A nanobody against a DCC1-like oxidoreductase, worked residue by residue

C43 is a cysteine on a strand of the target, and two aromatic residues of the starting binder, W54 and Y100, both lie against it. The target is a DCC1-like thiol-disulfide oxidoreductase family protein from an unclassified Pelagicoccus. The binder is a nanobody, numbered here sequentially along its chain. Every structure and every outcome below comes from computation; no assay has measured any of it.

Target sequence: MRSRKTDVLPLERPLLVWDGDCDFCKRCVLLWRRLVKQNVDDCPYQECSMQLDSVSSEQFARRVYLLEPGGNHLGGASAVYRSLASTRLRFLDRLYSKSHTFAAISETVYAFVARHRSVFSELLGALLPKKA
Starting binder sequence: QVQLQESGGGLVQAGGSLRLSCAASGSTSSFYYMGWYRQAPGKQRELVAHSYSWGDPDYADSVKGRFTISRDNAKNTVYLQMNSLKPEDTAVYYCNAREYLRDLLTAVYWGQGTQVTVSS

In silico complex, binder last:
């Protein structure tokens, strides 16, 4: 019997790409996984940046990206909302696409949180203390 | 050309232990996913244990607490420590590895399998 060694396949699901060296980002991804379950995959950019080589490591470090199987990519709040489109929170993606004001506010809030991630990481750690 | 080679299978009495190894050759990058699957006579292939390189291991309910997956990324090798073996664990065990390629592609690799037989 002839054994198949290798299959080369396109991405089956959207891929959320985040900064693996960012503890705040990892905590957010852990919570986000509970919402999306098996509908969206995730990978730290340190492991999968070859999937979107038009984006530099500095850009990946500043915000999350969502790679869609058709070749599109999104960054920042748009990536987060699109990644939630298969969940009860899908209205966020729809609002983002319909309202320029909602999109602008969303990206501003995203950038603020990302800029102050160390503070938010400490607040999250205080509310959910880790076992030592 | 990437090849996966399993080793460490064999015959063991119930309650015993085995350690399976799966070594990858020909890879130019680390695998983002490595896992063990098994196929018992007359049954479909089933997941036993797997891990993403950035995540914690996950296990089938039937093996939790008895089996441990681990990996040595420097050697592109994954291990399955099997303790407290039962006759129900008798199967051919297969290694699976996956890597990201460029242009939104992935590669999925399978080994040839190693027989594990647990006698009562």
């Amino acid at each position: 019997m002839r054994s198949r060694k290798t299959d080369v396949l396109p991405l089956e699901r959207p891929l959320l790409v985040w900064d693996g060296d960012c503890d705040f980002c990892k905590r957010c991804v852990l919570l986000w996984r509970r919402l999306v379950k098996q509908n969206v995959d995730d990978c730290p950019y340190q492991e999968c940046s070859m999937q979107l080589d038009s984006v530099s490591s500095e850009q990946f470090a500043r915000r999350v990206y969502l790679l869609e199987p058709g070749g599109n990519h999104l960054g920042g709040a748009s990536a987060v909302y699109r990644s939630l489109a298969s969940t009860r929170l899908r209205f966020l993606d729809r609002l983002y696409s319909k309202s320029h004001t909602f999109a602008a506010i969303s990206e501003t809030v995203y950038a603020f949180v990302a800029r102050h991630r160390s503070v938010f990481s400490e607040l999250l750690g205080a509310l959910l203390p880790k076992k030592a | 050309q990437v090849q996966l080679q399993e080793s460490g299978g064999g015959l063991v009495q119930a309650g015993g232990s085995l350690r399976l190894s799966c070594a990858a050759s020909g890879s130019t990058s680390s695998f983002y996913y490595m896992g063990w699957y098994r196929q018992a006579p007359g049954k479909q292939r089933e997941l036993v244990a797997h891990s993403y390189s950035w995540g914690d291991p996950d296990y089938a309910d039937s093996v939790k607490g008895r089996f441990t997956i681990s990996r040595d990324n420097a050697k592109n090798t994954v291990y399955l420590q099997m303790n407290s073996l039962k006759p129900e664990d008798t199967a051919v065990y297969y290694c699976n590895a996956r890597e990201y390629l460029r242009d939104l592609l992935t590669a999925v690799y399978w080994g040839q399998g190693t027989q594990v037989t647990v006698s009562s």

In the starting model, the binder's CDR3 runs beside the target's strand T6 to P10 and also reaches C48 and Q51 on a helix. W54, in CDR2, covers D42, C43, P44 and E47. Each mutant below is compared with the best design so far.

Does the pair L101Y and L105M improve binding, or is it a liability? Both leucines sit in CDR3. L101 rests on the target's V8, L105 on V8 and P10, and each also gives a backbone hydrogen bond to Q51. The pair is predicted to be a severe liability, so the start is kept. The mutant has no reliably placed interface to read. Perhaps the larger tyrosine and the flexible methionine fit this greasy patch poorly, but the two effects can't be separated.

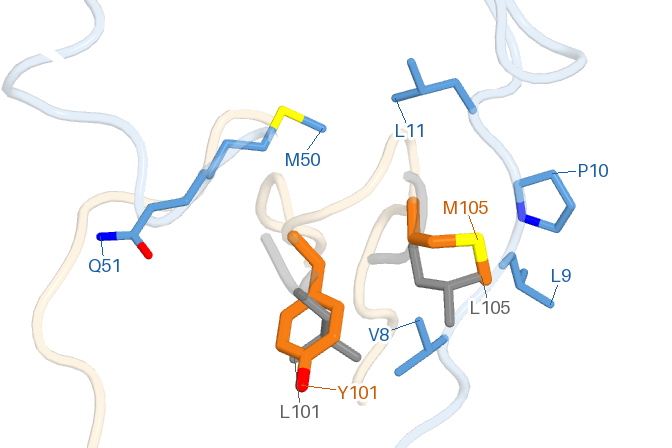
L101Y and L105M in close-up, old side chains gray, new ones orange and target residues blue, including V8, P10 and Q51. Only one of the repeated predictions is pictured each time, with dashes for its possible hydrogen bonds; the text counts only contacts that most of the models share.

Does L104V favour binding or disfavour it? L104, in CDR3, lies against the target's L11, Q51, L67 and G71, and its backbone pairs with that of L11. The substitution is predicted to disfavour binding strongly, and the start remains the best design so far. No trustworthy contacts are modelled for V104. Valine is still greasy but smaller, so it probably fills this pocket less well.

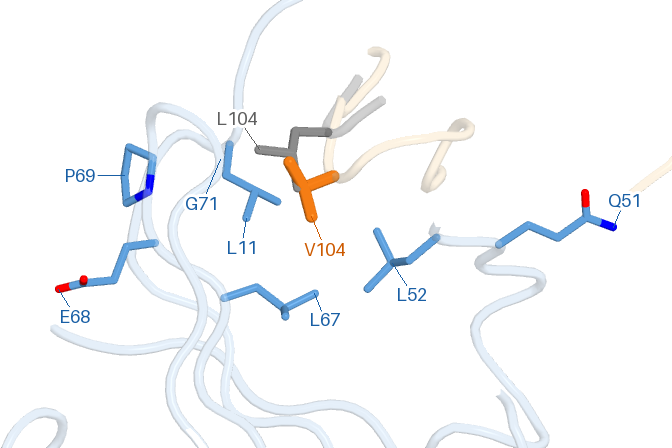
L104V in close-up, with the target's L11, Q51, L67 and G71 among the residues drawn.

I'm planning to introduce Y100G. What happens to binding? Y100, in CDR3, spreads its ring over the target's L15, C43, C48 and Q51. Predicted binding falls sharply, and the start is kept. The model can't settle on a placement for this mutant. Glycine has no side chain, so the likely cost is the whole aromatic contact.

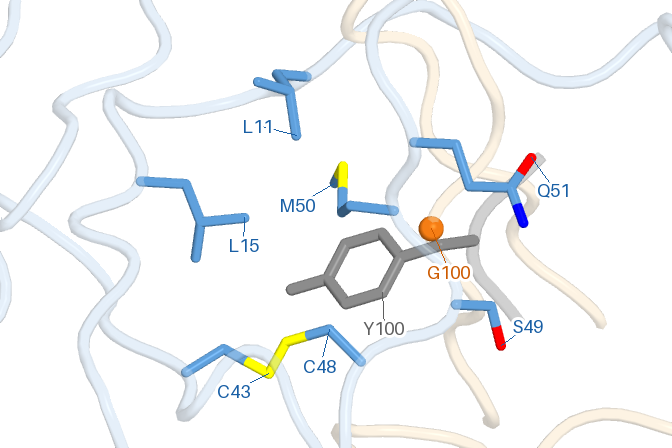
Y100G in close-up, with the target's L15, C43, C48 and Q51 among the residues drawn.

I wonder if you could help me understand the effect of A107P on how well the binder recognises the target. A107 is a small CDR3 residue with only a glancing contact to the target's D7. Predicted recognition suffers badly, and the start stands. The pose of P107 is too uncertain to interpret. Proline is rigid and lacks a backbone NH, so it may disturb a loop whose neighbours bond through their backbones.

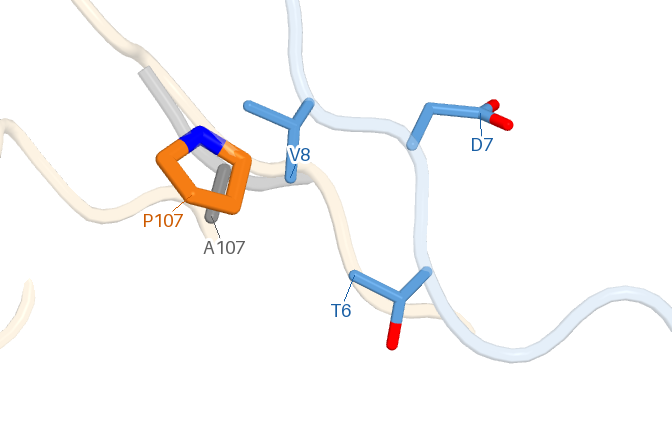
A107P laid onto the earlier design's pose, with the target's T6, D7 and V8 drawn.

Is binding impaired by S53D together with A107V? S53, in CDR2, just grazes the target's E47, and A107 just grazes D7. Yes, it's impaired by prediction, though less drastically than in the mutants above, and the start is kept. Neither new residue has a dependable position. An acid near E47 could be repelled, and valine is bulkier than alanine, but the pair doesn't show which matters.

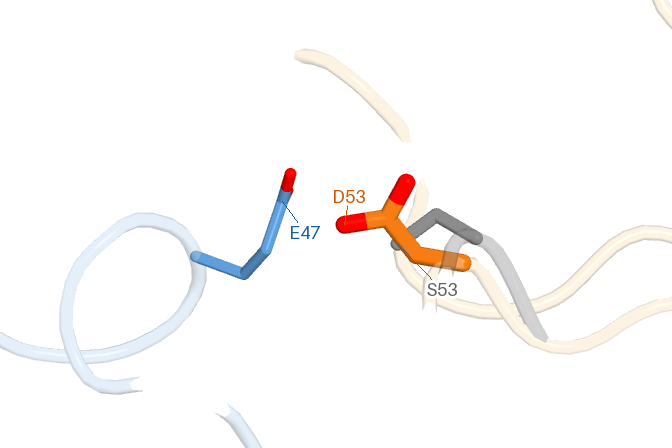
S53D laid onto the earlier design's pose, with the target's E47 drawn.

Does Y109E make this binder stickier to the target? Y109, near the end of CDR3, lies against the target's T6. No, the mutant is predicted to be far less sticky, and the start remains in place. There is no firm pose from which to read new contacts. Glutamate swaps an aromatic surface for a negative charge, which probably removes the contact with T6.

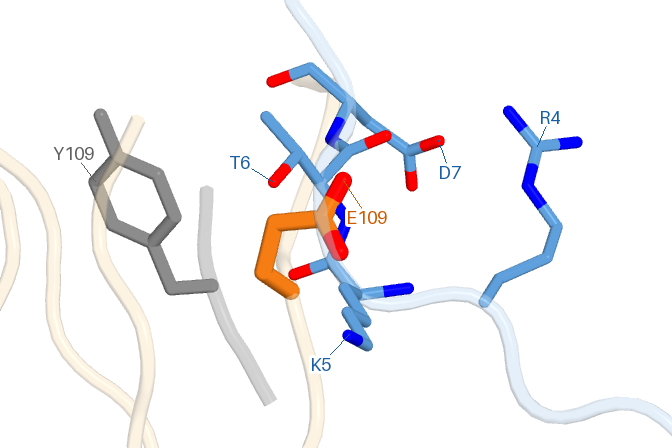
Y109E laid onto the earlier design's pose, with the target's R4, K5, T6 and D7 drawn.

Does Y100D improve binding, or is it a liability? This is the tyrosine over L15, C43, C48 and Q51 again, now exchanged for a small acid. It's predicted to be a heavy liability, and the start is kept. Again the model gives no interface worth reading. Aspartate has neither the ring nor the greasy surface, and its charge is probably unwelcome beside L15.

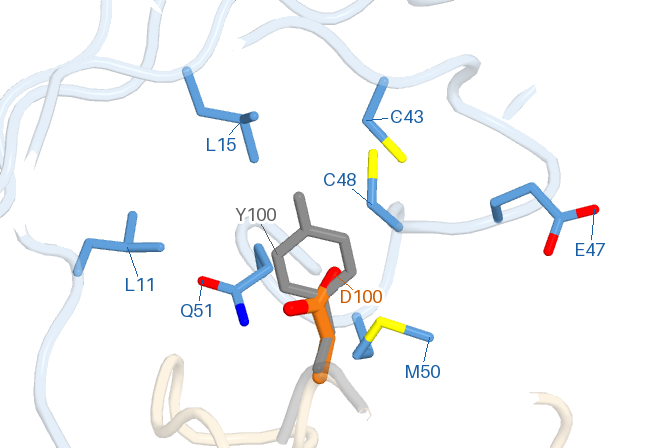
Y100D laid onto the earlier design's pose, with the target's L15, C43, C48 and Q51 among the residues drawn.

Does T106V favour binding or disfavour it? T106, in CDR3, pairs backbone to backbone with the target's L9, and its side chain makes another hydrogen bond to L9's backbone. The substitution is predicted to favour binding, and this mutant becomes the best design so far. V106 keeps the backbone pairing and gives up the side-chain bond. Elsewhere S53 gains a hydrogen bond to E47, while W54 loses its contact with D42. Valine's greasier side chain probably suits the neighbourhood of L9 and L11 better.

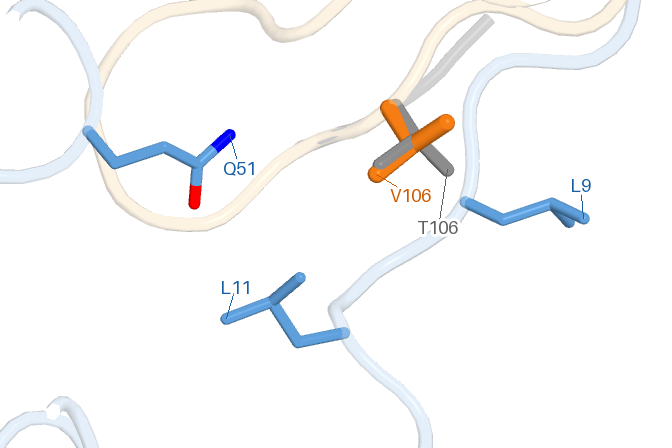
T106V in close-up, with the target's L9, L11 and Q51 drawn.

I'm planning to introduce L105Y into that design. What happens to binding? L105 touches the target's V8 and P10 and has its backbone bond to Q51. Binding is predicted to decrease, so the T106V design is kept. Y105 reaches V8, L9 and P10, and W54 regains D42 with a hydrogen bond as well, but the backbone bond to Q51 is gone. The larger ring may shift the chain enough to cost that bond.

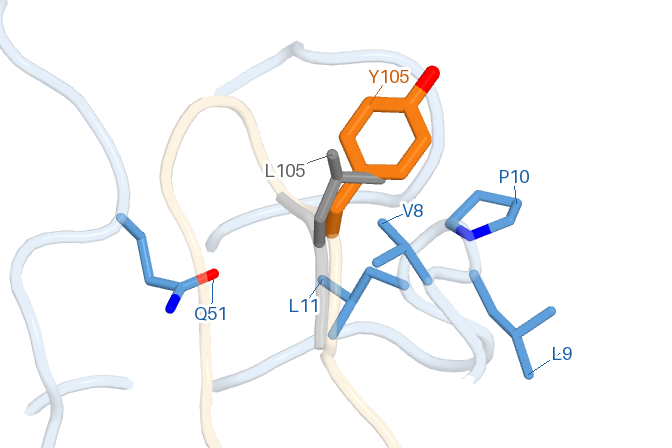
L105Y in close-up, with the target's V8, L9, P10 and Q51 among the residues drawn.

I wonder if you could help me understand the effect of Y52D on how well the binder recognises the target. Y52, in CDR2, has no lasting contact with the target. Predicted recognition improves, and the mutant is carried forward. D52 forms a salt bridge with the target's R33. W54 now lies against W18, K26 and L30, leaving C43 and P44, and S53 loses its bond to E47. The likeliest gain is the new pairing of opposite charges.

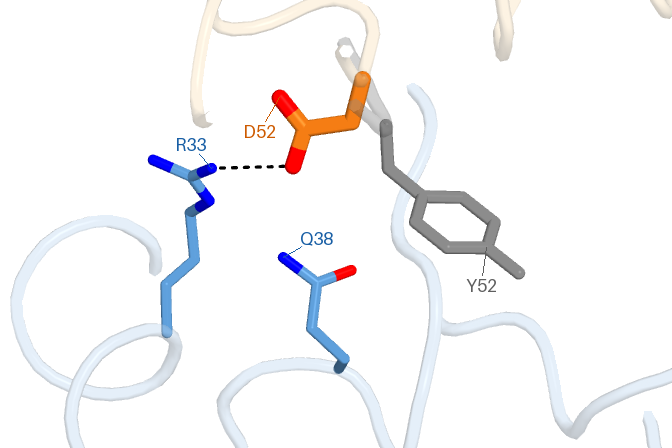
Y52D in close-up, with the old binder laid onto the new pose and the target's R33 and Q38 drawn.

Is binding impaired by L101E together with V106Y? L101 touches V8 and gives a backbone bond to Q51; V106 now lies on the target's L9 and L11 as well as pairing with L9. Yes, severely impaired by prediction, and the Y52D design is kept. Neither new side chain can be placed with confidence. A charge beside V8 looks unfavourable, and tyrosine is much bulkier than valine, but the blame can't be divided.

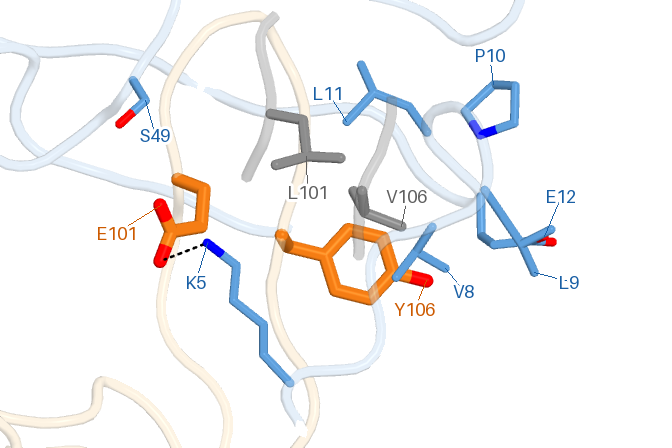
L101E and V106Y in close-up, with the target's V8, L9 and L11 among the residues drawn.

Does L104E make this binder stickier to the target? L104 sits against L11, L67 and G71 and keeps its backbone pairing with L11. No, it's predicted to be far less sticky, and the Y52D design stays. The modelled pose is too doubtful to give contacts for E104. A charged side chain is probably costly among such greasy neighbours.

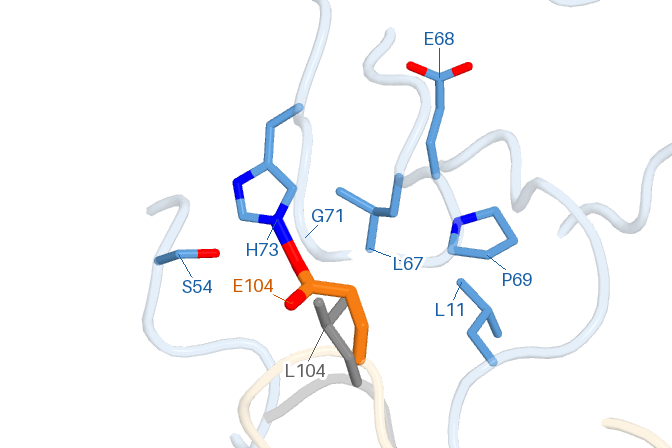
L104E in close-up, with the target's L11, L67, E68 and G71 among the residues drawn.

Does A107S improve binding, or is it a liability? A107 still has only its slight contact with D7. The substitution is predicted to be a liability, though not an extreme one, and the Y52D design is kept. S107 lightly meets D7 and V8, while W54 loses its contact with D42 and V108 its contact with L9. Serine's added polarity may be unhelpful here, but these contacts don't fully explain the drop.

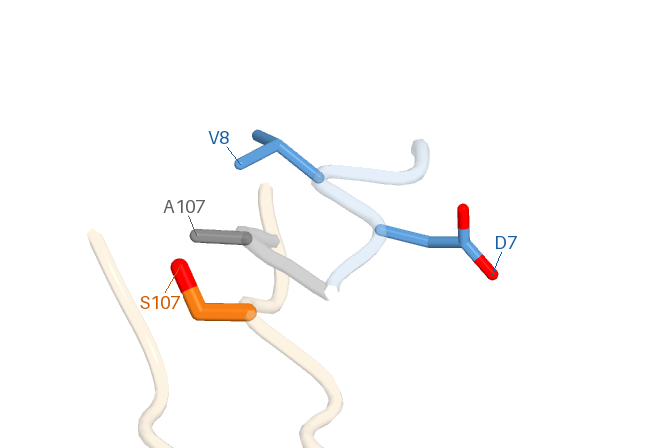
A107S in close-up, with the target's D7 and V8 drawn.

Does W54D with V106F favour binding or disfavour it? W54 covers W18, K26, V29, L30, R33 and D42, with a hydrogen bond to D42; V106 touches L9 and L11. The pair is predicted to disfavour binding strongly, and the Y52D design remains. No credible arrangement is left to examine. Aspartate loses the broad aromatic surface and brings a negative charge near D42, while phenylalanine is larger than valine; their shares are unknown.

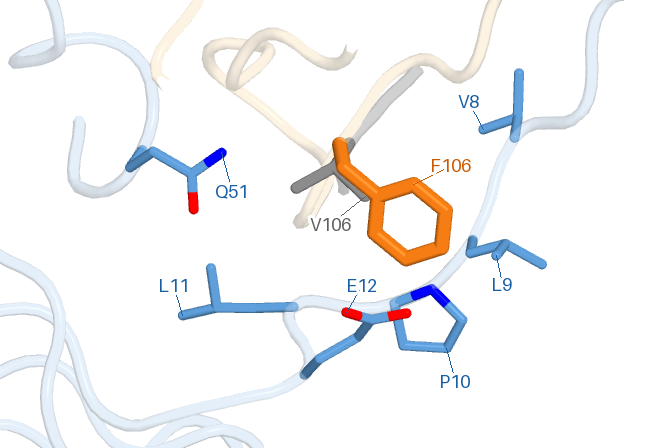
V106F laid onto the earlier design's pose, with the target's L9 and L11 among the residues drawn.

I'm planning to introduce D52E and Y100H together. What happens to binding? D52 holds its salt bridge with R33, and Y100 covers L11, L15, C43, C48 and Q51. Predicted binding decreases greatly, and the Y52D design is kept. The model offers no clear contacts for either residue. Glutamate keeps the charge but is longer; histidine is a smaller, more polar ring. The drop can't be pinned on one of them.

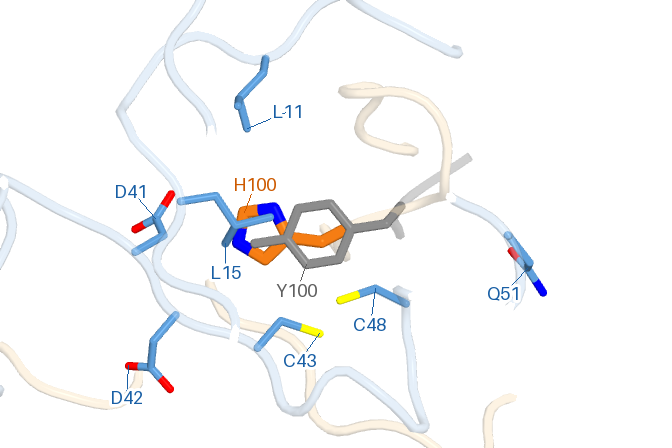
Y100H in close-up, with the target's L11, L15, C43, C48 and Q51 among the residues drawn.

I wonder if you could help me understand the effect of R102K on how well the binder recognises the target. R102, in CDR3, lies against the target's M50 and forms a salt bridge with D53. Predicted recognition looks essentially the same, and the Y52D design stays. K102 keeps M50 but loses the modelled salt bridge. Lysine is still positive, so some attraction to D53 may persist.

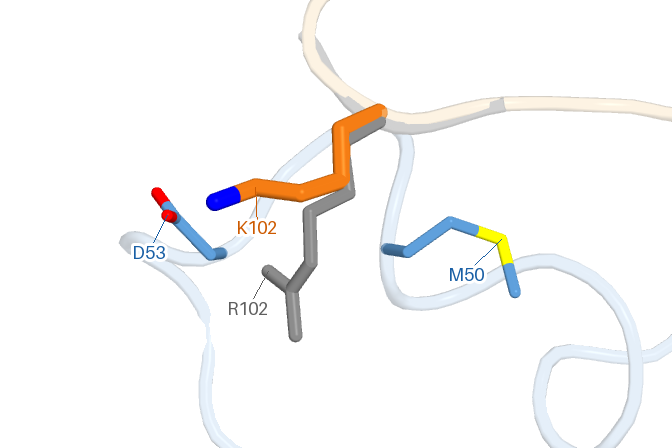
R102K in close-up, with the target's M50 and D53 drawn.

Is binding impaired by W54R? The tryptophan has the same wide contacts as before, from W18 to D42. Yes, it's impaired by prediction, and the Y52D design is kept. R54 gains a salt bridge with D42 and hydrogen bonds to the backbones of K37 and V40, but it sits close to R33, and the binder's D52 and D56 both lose their salt bridges with R33. Placing two positive charges together probably outweighs the new bonds.

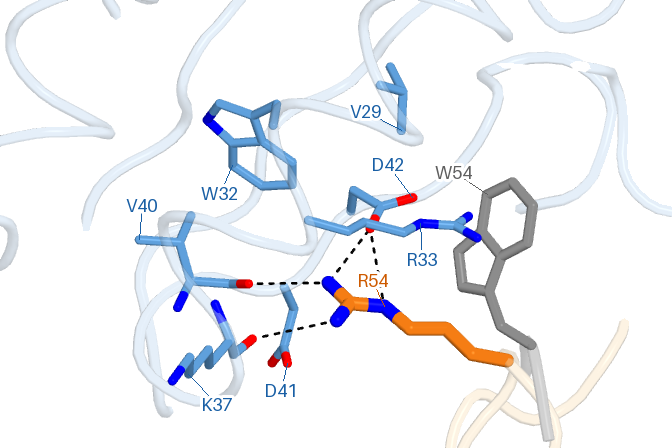
W54R in close-up, with the target's V29, R33, K37, V40 and D42 among the residues drawn.

Does Y33S with D56T make this binder stickier to the target? Y33, in CDR1, has no steady target contact, while D56, in CDR2, has a salt bridge with R33. Yes, stickier by prediction, and this mutant becomes the best design so far. S33 still makes no steady contact, and T56 replaces the salt bridge with a hydrogen bond to R33. The contacts don't explain the gain, and neither substitution can be credited alone.

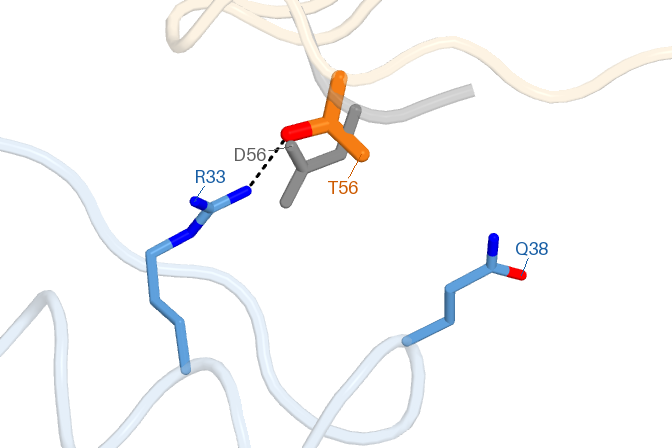
D56T in close-up, with the target's R33 and Q38 drawn.

That last mutant is the overall best. It carries Y33S, Y52D, D56T and T106V, and is predicted to be far better than the start, with moderate confidence in its interface.

Final binder sequence: QVQLQESGGGLVQAGGSLRLSCAASGSTSSFYSMGWYRQAPGKQRELVAHSDSWGTPDYADSVKGRFTISRDNAKNTVYLQMNSLKPEDTAVYYCNAREYLRDLLVAVYWGQGTQVTVSS

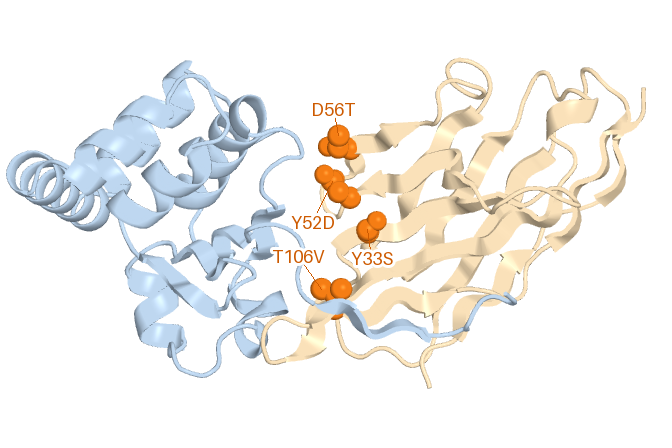
The whole final complex, target pale blue and binder pale orange, with the side chains that differ from the start as orange spheres.

What, then, does this target want from a binder? The predictions favor a greasy CDR3 laid along the strand T6 to P10. Position 100 wants tyrosine over L15, C43 and C48: glycine and aspartate each fail there, and histidine fails in company. Position 104 wants leucine, since both the smaller valine and the charged glutamate do badly. Leucine also beats tyrosine at 105, and it is the safer choice at 101, where changes were only tried in pairs. Valine is preferred to threonine at 106; larger aromatics there appear only in failing pairs. Position 107 is best left as alanine, and 109 as an aromatic rather than an acid. At 102, arginine and lysine serve about equally well.

In CDR2, the predictions favor an aspartate at 52 to meet R33 and a broad tryptophan at 54. Avoid a positive charge at 54, close to R33. Threonine at 56 and serine at 33 are supported only as a pair. Above all, avoid burying charge among the target's greasy residues, and don't judge a substitution by its number of new bonds alone.